# A nanobody against Liberibacter lysozyme

The target, a lysozyme from Liberibacter: MKFLTQVFKVSPSLIDAGENRISAIGDFVFNLGIARYRGSTLRKRVDVGDWKSASDECKKWCSAGQEKLRGLVLRRKVEADLLLKD

The starting nanobody: QVQLQESGGGLVQAGGSLRLSCAASGITISTNYAAWYRQTPGKQRERIAIINNRGDILYVDSVKGRFTISRDDAKNTMYLQMNSLIPEDTAVYYCNLISYAGGRRTDFWGRGTQVTVSS

Computed backbone of the complex, before any changes:
């Protein structure tokens, strides 16, 4: 609950974007942190409702250093799919 | 009281250009979300361009490359530059401001301005 308040402060337009999109961004922020979200291209696409581009941007956040991590790929895929379901 | 006043509409030949203006009072455009919608008879209003308080912009595909949304913060005015107009662009154009103050969405609308593109 408390981190969703931070998400809505950064991206106020999410309040009317639907449960799937709110859940996707909430999960992203829970996993990667609000600072990374705030500075991301993902946030820019979310803020204007460009859900296809937001889904594509979300999928890019799957690495630790230069290594792509399978667990992050799978988590981003779930989030990216939710961004398109509303 | 919040007021939005569109201007700049009119009749134009296909291929021509128009610039729409939306002057705001009682609300600051640059700290809110601002959008242009259009509506043809018998259809729902369609959002065609939006700019947020950080300057992020989205256009619908049908106007990309032809229309440009912008704002002048000193004049508290939003613009829509419309180039390469086609008859399908004929509509009433509305400016819209969206406030998220207090954690809820509030929409403000202008009265609309007619754009008619003749073939």
């Amino acid at each position: 609950m408390k981190f969703l308040t931070q998400v809505f402060k950064v991206s106020p337009s999410l309040i009317d974007a639907g449960e799937n999109r709110i859940s996707a961004i909430g999960d992203f922020v829970f996993n990667l942190g609000i600072a990374r979200y705030r500075g991301s291209t993902l946030r820019k696409r979310v803020d204007v409702g460009d859900w296809k581009s937001a889904s594509d941007e979300c999928k890019k956040w799957c690495s630790a250093g230069q290594e792509k991590l399978r667990g992050l790929v799978l988590r981003r895929k779930v989030e990216a799919d939710l961004l398109l379901k509303d | 009281q919040v007021q939005l006043q569109e201007s700049g509409g009119g009749l134009v030949q296909a291929g021509g250009s128009l610039r729409l203006s939306c002057a705001a009072s009682g609300i600051t455009i640059s700290t809110n979300y601002a959008a242009w919608y259009r509506q043809t008879p018998g259809k729902q209003r369609e959002r065609i361009a939006i700019i947020n308080n950080r300057g992020d912009i989205l256009y619908v595909d049908s106007v990309k490359g032809r229309f440009t949304i912008s704002r002048d913060d000193a004049k508290n005015t939003m613009y829509l530059q419309m180039n390469s107009l086609i008859p399908e662009d004929t509509a009433v154009y509305y400016c819209n401001l969206i406030s998220y103050a207090g954690g809820r969405r509030t929409d403000f609308w202008g009265r609309g301005t007619q754009v008619t593109v003749s073939s």

The site is mostly helical. One stretch of the target offers nonpolar Phe8, Val10, Pro12 and Ile15 alongside polar Ser13 and acidic Asp16. Another offers Val48 among the charges of Arg43, Lys44, Asp47 and Asp50. The nanobody meets them with its binding loops, CDR1, CDR2 and CDR3. Numbering is sequential along each chain and follows no antibody scheme.

All structures and binding changes here are computed predictions, not measurements. Each variant is made from, and compared with, the best binder so far, called the current lead.

## CDR2 and the surface around the target's Val48

The first variant puts histidine in place of Asn52 and glutamate in place of Arg54. Asn52 rests against the target's Val48. Arg54 forms a salt bridge with the target's Asp47, hydrogen-bonds to its Val10 backbone and lies against its Arg43 despite their like charges. This variant is predicted to bind far more loosely than the starting design. No reliable placement of the binder emerges. Glutamate may repel the target's Asp47, though the two replacements cannot be judged separately.

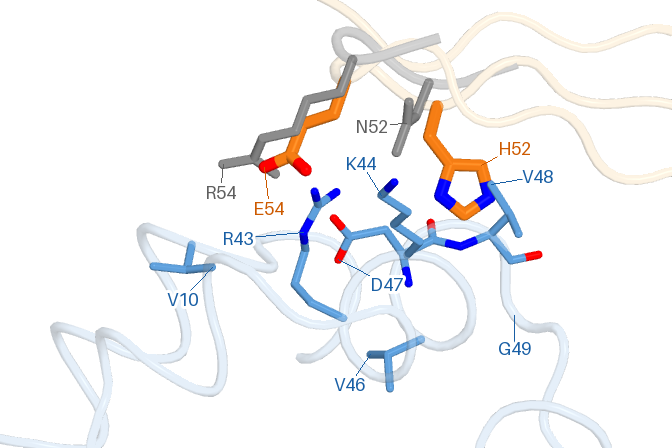
Histidine at 52 and glutamate at 54, overlaid on the earlier pose near the target's Val10, Arg43, Asp47 and Val48, with old side chains gray, new ones orange and target residues blue. Only one of the repeated predictions is pictured each time, with dashes for its possible hydrogen bonds; the text goes by what most predictions agree on, which may be fewer bonds.

Next comes proline in place of Ile50, which also contacts the target's Val48. Owing to this replacement, the modelled complex weakens greatly, and its geometry becomes uncertain. Proline lacks isoleucine's reach and constrains the backbone, so it could spoil both the contact and the base of the loop.

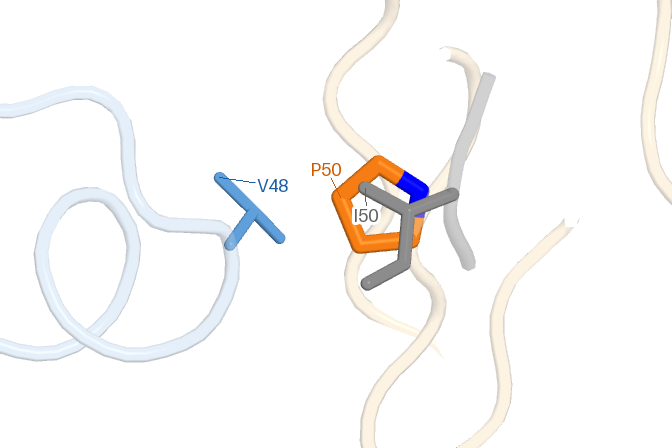
Proline in place of Ile50, with the target's Val48.

## CDR1 and the target's Ser13

The binder's Tyr33 lies against the target's Ser13. With histidine in its place, predicted binding is weaker than for the current lead. The new contacts cannot be read with confidence, but the smaller, more polar ring may fill this space less well.

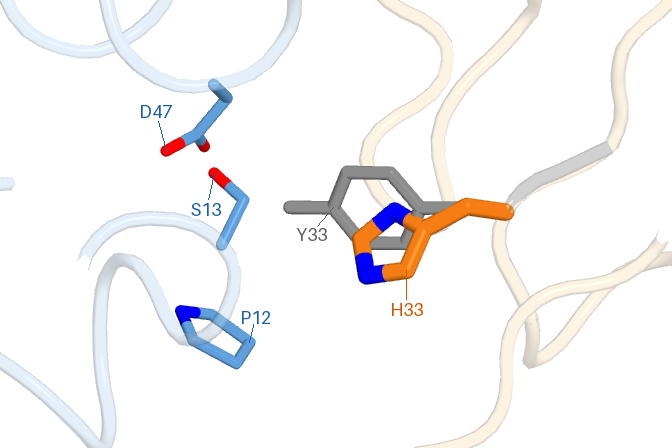
Histidine in place of Tyr33, overlaid on the earlier pose near the target's Pro12, Ser13 and Asp47.

Another variant has leucine in place of Tyr33 and tryptophan in place of Leu58, a CDR2 residue touching the target's Val48 and Asp50. Together they are predicted to disfavor binding, and no clear docking results. Losing a ring beside the target's Ser13 or adding so large a ring at position 58 could each be responsible.

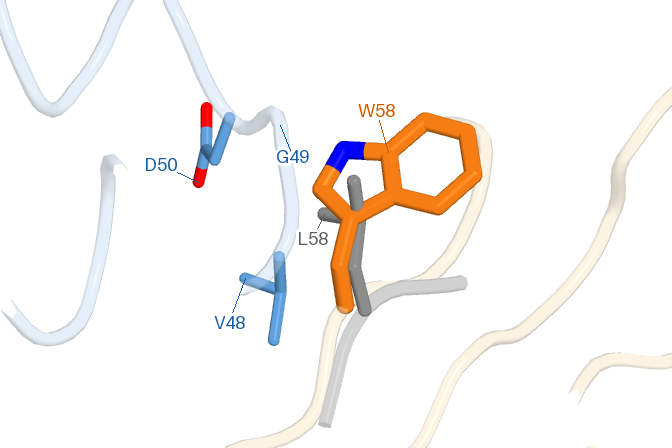
Tryptophan in place of Leu58, with the target's Val48, Gly49 and Asp50.

## The far side of CDR2 and the tip of CDR3

The binder's Asp56 forms a salt bridge with the target's Arg43, touches its Lys44 and sits near its like-charged Asp47. Glutamine in place of Asp56 reduces predicted affinity. The binder adopts a different pose, with Gln56 against the target's Leu4 and Phe8. This suggests that the salt bridge helps orient the binder and is worth more than relief from the nearby negative charge.

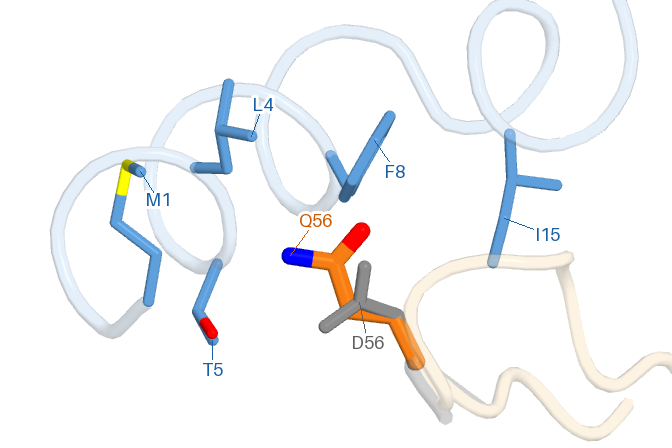
Glutamine in place of Asp56, with the old binder overlaid on the new pose near the target's Leu4 and Phe8.

Now take phenylalanine in place of Leu58 together with leucine in place of Gly103. Leu58 contacts the target's Val48 and Asp50, while Gly103 only grazes its Ile15. Predicted binding is tighter for this variant than for the current lead. Phe58 keeps both contacts and adds the target's Gly49, and Leu103 reaches the target's Phe8. Both plausibly bury more nonpolar surface, although their shares of the gain are unknown. Both are carried forward.

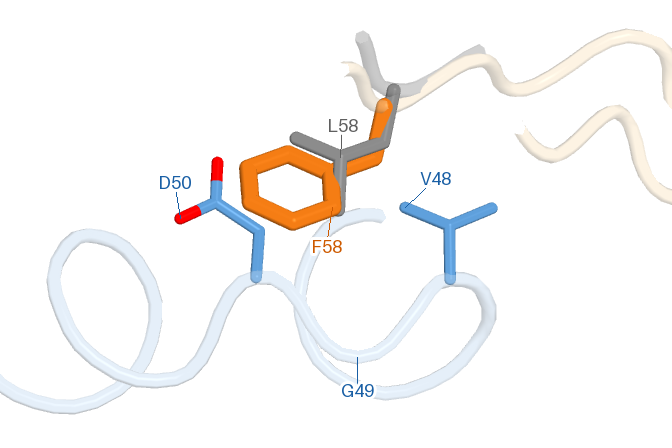
Phenylalanine in place of Leu58, with the target's Val48, Gly49 and Asp50.

The next variant has valine in place of both Ile50 and Leu103, which meet the target's Val48 and Phe8 respectively. With these replacements, the computed complex weakens sharply and has no dependable arrangement. Valine is nonpolar but shorter than either residue, so one or both contacts may depend on reach.

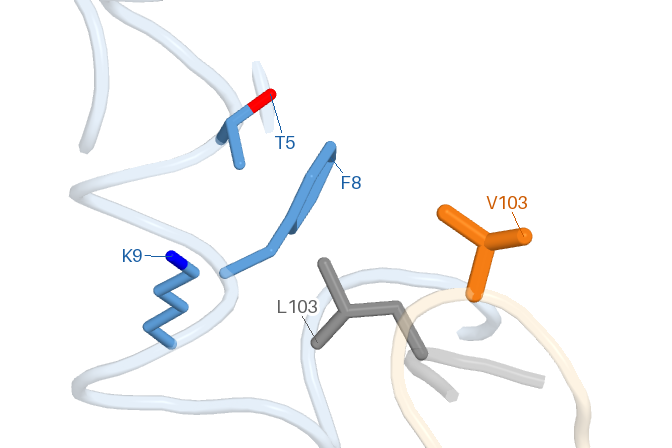
Valine in place of Leu103, overlaid on the earlier pose near the target's Thr5, Phe8 and Lys9.

Tryptophan in place of Asp56 and tyrosine in place of Leu103 alter the partners of the target's Arg43 and Phe8. With both present, binding is expected to be much weaker than for the current lead. Where the binder sits is unclear. Tryptophan cannot supply the salt bridge, and either ring might crowd the interface.

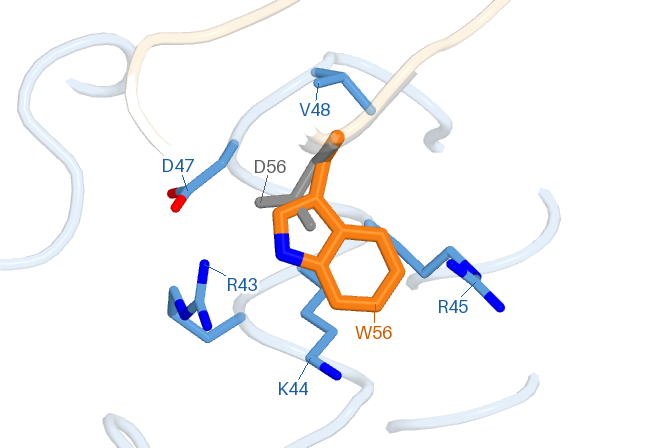
Tryptophan in place of Asp56, overlaid on the earlier pose near the target's Arg43, Lys44 and Asp47.

Lysine in place of Leu103 changes only the residue facing the target's Phe8. This replacement disfavors binding in the prediction. Lys103 loses that contact and merely brushes the target's Thr5 and Ile15. An aromatic patch probably suits a nonpolar partner better than a flexible chain whose charged end prefers water.

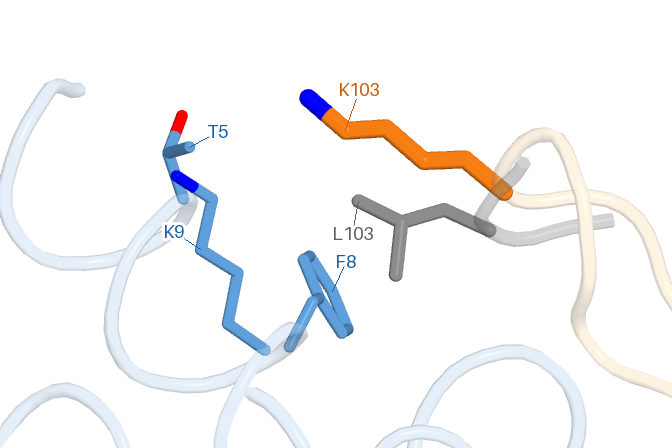
Lysine in place of Leu103, with the target's Thr5, Phe8 and Lys9.

## The binder's arginines and aromatic rings

Consider tyrosine in place of Phe58 with threonine in place of Arg105. Phe58 covers the target's Val48, Gly49 and Asp50, and Arg105 forms a salt bridge with its Asp16. The pair greatly reduces predicted affinity and leaves the pose unresolved. Short, neutral threonine cannot maintain the salt bridge, but tyrosine's added hydroxyl may also carry a cost.

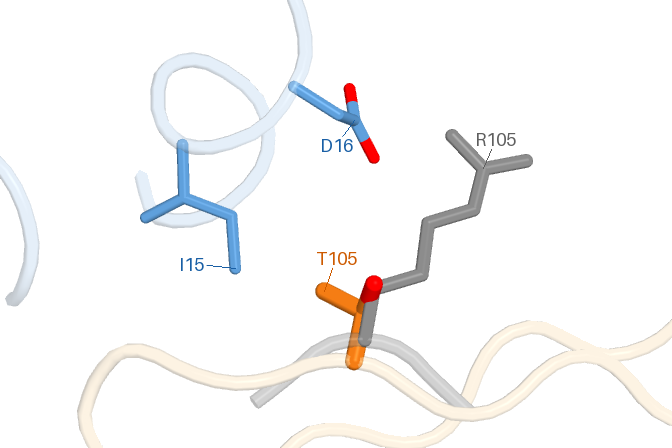
Threonine in place of Arg105, overlaid on the earlier pose near the target's Ile15 and Asp16.

Phenylalanine in place of Tyr33 comes next, with valine in place of Arg54. Tyr33 touches the target's Ser13, and Arg54 engages its Val10, Arg43 and Asp47. The predicted result is a far looser complex, with no trustworthy geometry. Valine's side chain can form neither a salt bridge nor a hydrogen bond, a likely explanation, although the lost tyrosine hydroxyl could matter too.

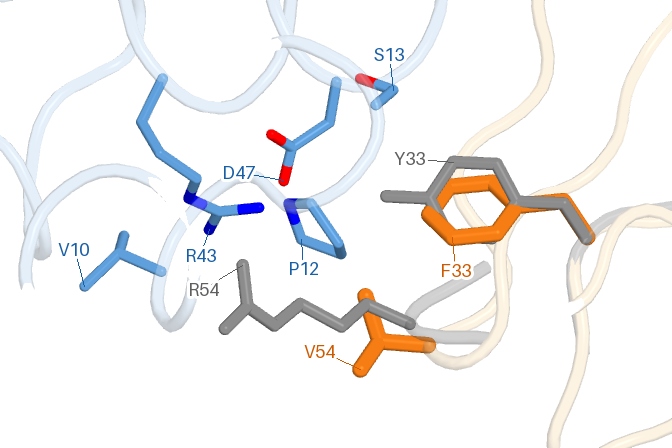
Phenylalanine at 33 and valine at 54, overlaid on the earlier pose near the target's Val10, Ser13, Arg43 and Asp47.

Serine in place of Phe58 exchanges the ring spanning the target's Val48 to Asp50 for a small polar group. Owing to this replacement, the modelled complex weakens. Ser58 reaches only the target's Val48. Since nothing else is replaced, the ring's broad coverage appears to contribute in its own right.

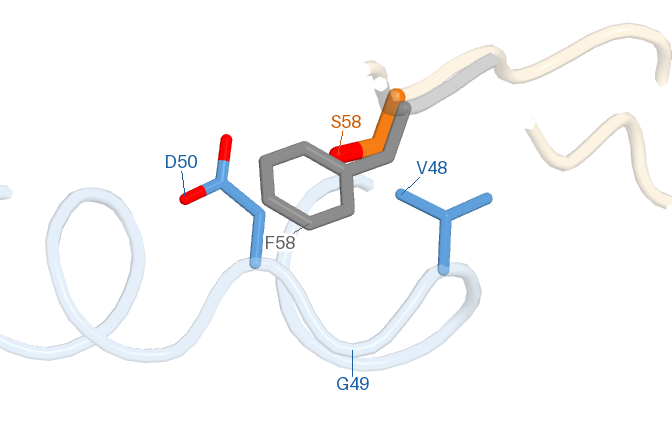
Serine in place of Phe58, with the target's Val48, Gly49 and Asp50.

Glutamate in place of Arg54 returns, now with histidine in place of Phe58, changing both the partner of the target's Asp47 and the ring over its Val48. With these in place, predicted binding is far weaker, and the binder finds no settled position. Both variants containing Glu54 fare badly, consistent with charge repulsion, but neither isolates it.

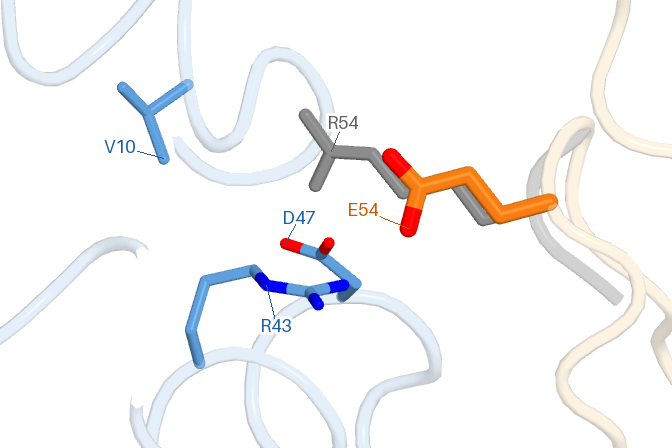
Glutamate in place of Arg54, overlaid on the earlier pose near the target's Val10, Arg43 and Asp47.

In CDR3, Tyr100 lies across the target's Pro12, Ser13 and Ile15, while Leu103 meets its Phe8. Leucine in place of Tyr100 with phenylalanine in place of Leu103 is predicted to disfavor binding strongly. No reliable contacts remain to explain why. Since both newcomers are nonpolar, shape may matter here as well as hydrophobicity.

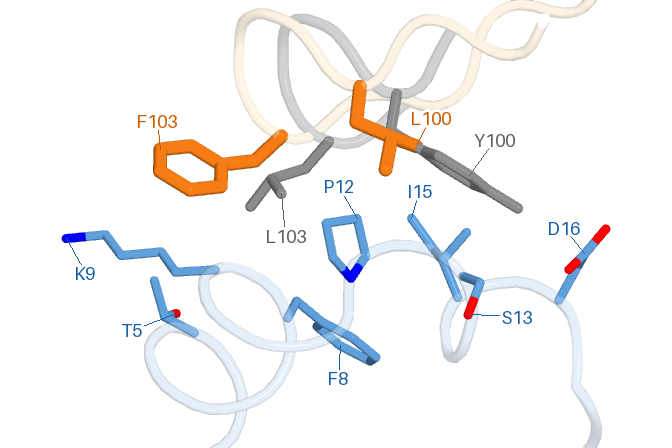
Leucine at 100 and phenylalanine at 103, with the target's Phe8, Pro12, Ser13 and Ile15.

## CDR2 and the target's charged helix

Aspartate in place of Asn52, which rests on the target's Val48, keeps nearly the same shape while adding a negative charge. The replacement sharply reduces computed affinity, and the docking becomes uncertain. Aspartate gives up asparagine's hydrogen-bond donor and may be repelled by the target's nearby Asp47.

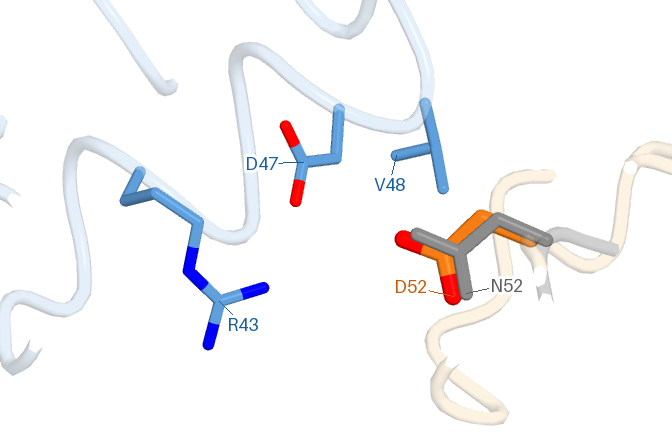
Aspartate in place of Asn52, with the target's Arg43, Asp47 and Val48.

Another variant combines leucine in place of Ile50, beside the target's Val48, with glutamine in place of Asp56, beside its Arg43 and Lys44. It is expected to bind much more loosely than the current lead. Leu50 still touches the target's Val48 and Gln56 its Lys44, but the salt bridge is gone. That loss fits the earlier result for glutamine alone, and altered branching at position 50 may add to it.

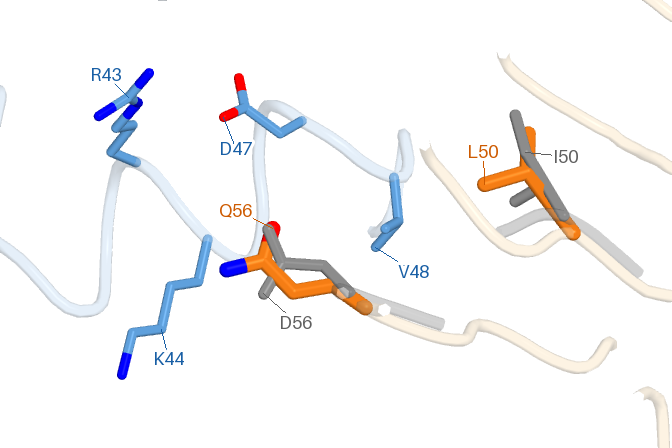
Leucine at 50 and glutamine at 56, with the target's Arg43, Lys44, Asp47 and Val48.

## The margins of the interface

The binder's Ala34, in CDR1, makes no consistent contact with the target. With leucine in its place, the modelled complex strengthens, and this variant becomes the current lead. Leu34 makes no consistent contact either, and neighboring Tyr33 loses its contact with the target's Ser13. The contacts do not explain the gain, though altered packing within the nanobody is one possibility.

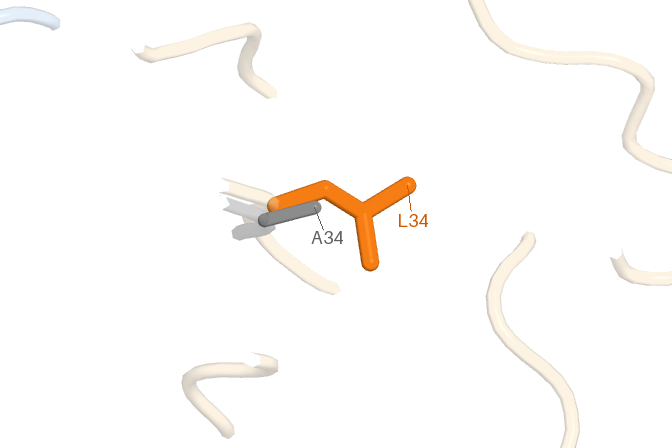
Leucine in place of Ala34, with no target residue near enough to draw.

Next are threonine in place of Ile57, which only skims the target's Val48, and asparagine in place of Gly102, which has no stable target contact. With both present, predicted binding is stronger than for the current lead, and both are kept. Their own contacts are unchanged. Elsewhere, Tyr33 now touches the target's Asp47, Asn52 hydrogen-bonds to that same residue, and Phe58 renews its contact with the target's Gly49. One or both replacements may help by adjusting how the loops sit.

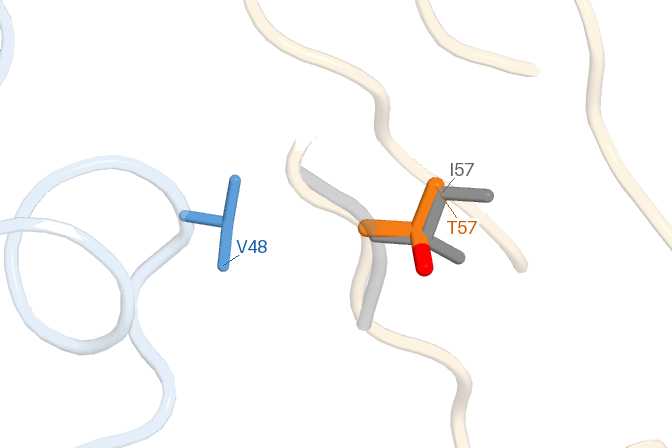
Threonine in place of Ile57, with the target's Val48.

The binder's Arg104 makes only glancing contact with the target's Ile15. Glutamine in its place is about neutral for predicted affinity and is not carried forward. Gln104 makes the same faint contact, suggesting that the charge matters little here.

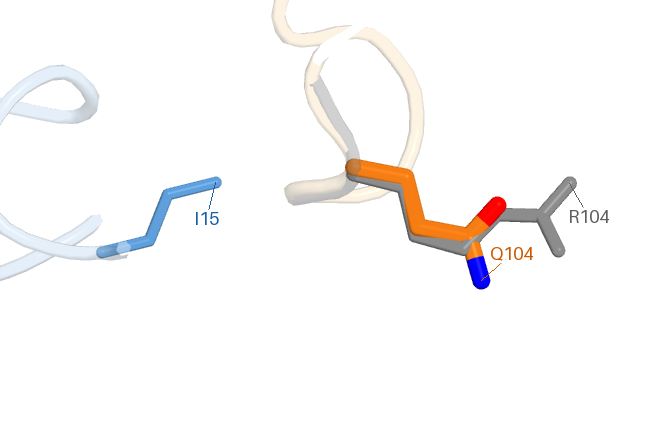
Glutamine in place of Arg104, with the target's Ile15.

## The interface as a whole

The best design carries Leu34, Thr57, Phe58, Asn102 and Leu103. It is predicted to bind far better than the starting nanobody, with a confidently modelled interface.

Its sequence: QVQLQESGGGLVQAGGSLRLSCAASGITISTNYLAWYRQTPGKQRERIAIINNRGDTFYVDSVKGRFTISRDDAKNTMYLQMNSLIPEDTAVYYCNLISYANLRRTDFWGRGTQVTVSS

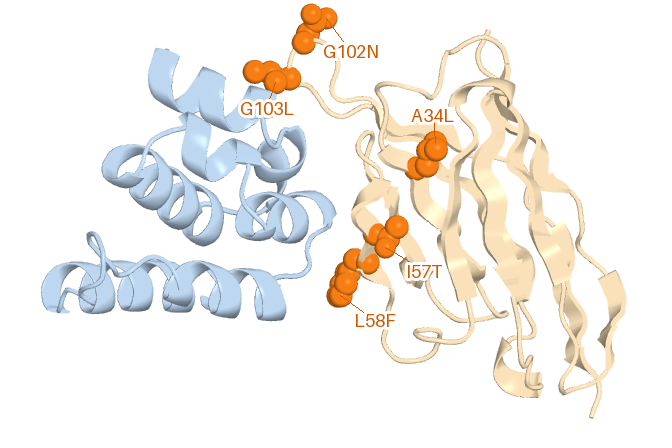
The whole final complex, with the target pale blue, the binder pale orange and side chains that differ from the start as orange spheres.

The predictions favor a binder that matches this target's charges: Arg54 against the target's Asp47 and Val10 backbone, Asp56 against its Arg43, and Arg105 against its Asp16. The case for the two arginines rests on paired replacements. Position 52 favors neutral asparagine, able to donate a hydrogen bond, over aspartate.

They also favor nonpolar contacts of suitable size: Ile50 and aromatic Phe58 over the target's Val48, and Leu103 against its Phe8 and Lys9. Tyr33 and Tyr100 cover the target's Pro12 and Ser13, although Tyr100 is never replaced alone.

The changes to avoid, by these predictions, are removing salt bridges, adding acids at binder positions 52 or 54, putting proline at 50, shrinking the ring at 58 to a small polar group, and putting lysine at 103. With the main contacts preserved, predicted gains can also come from residues with little or no target contact, as with Leu34 and the pair Thr57 and Asn102.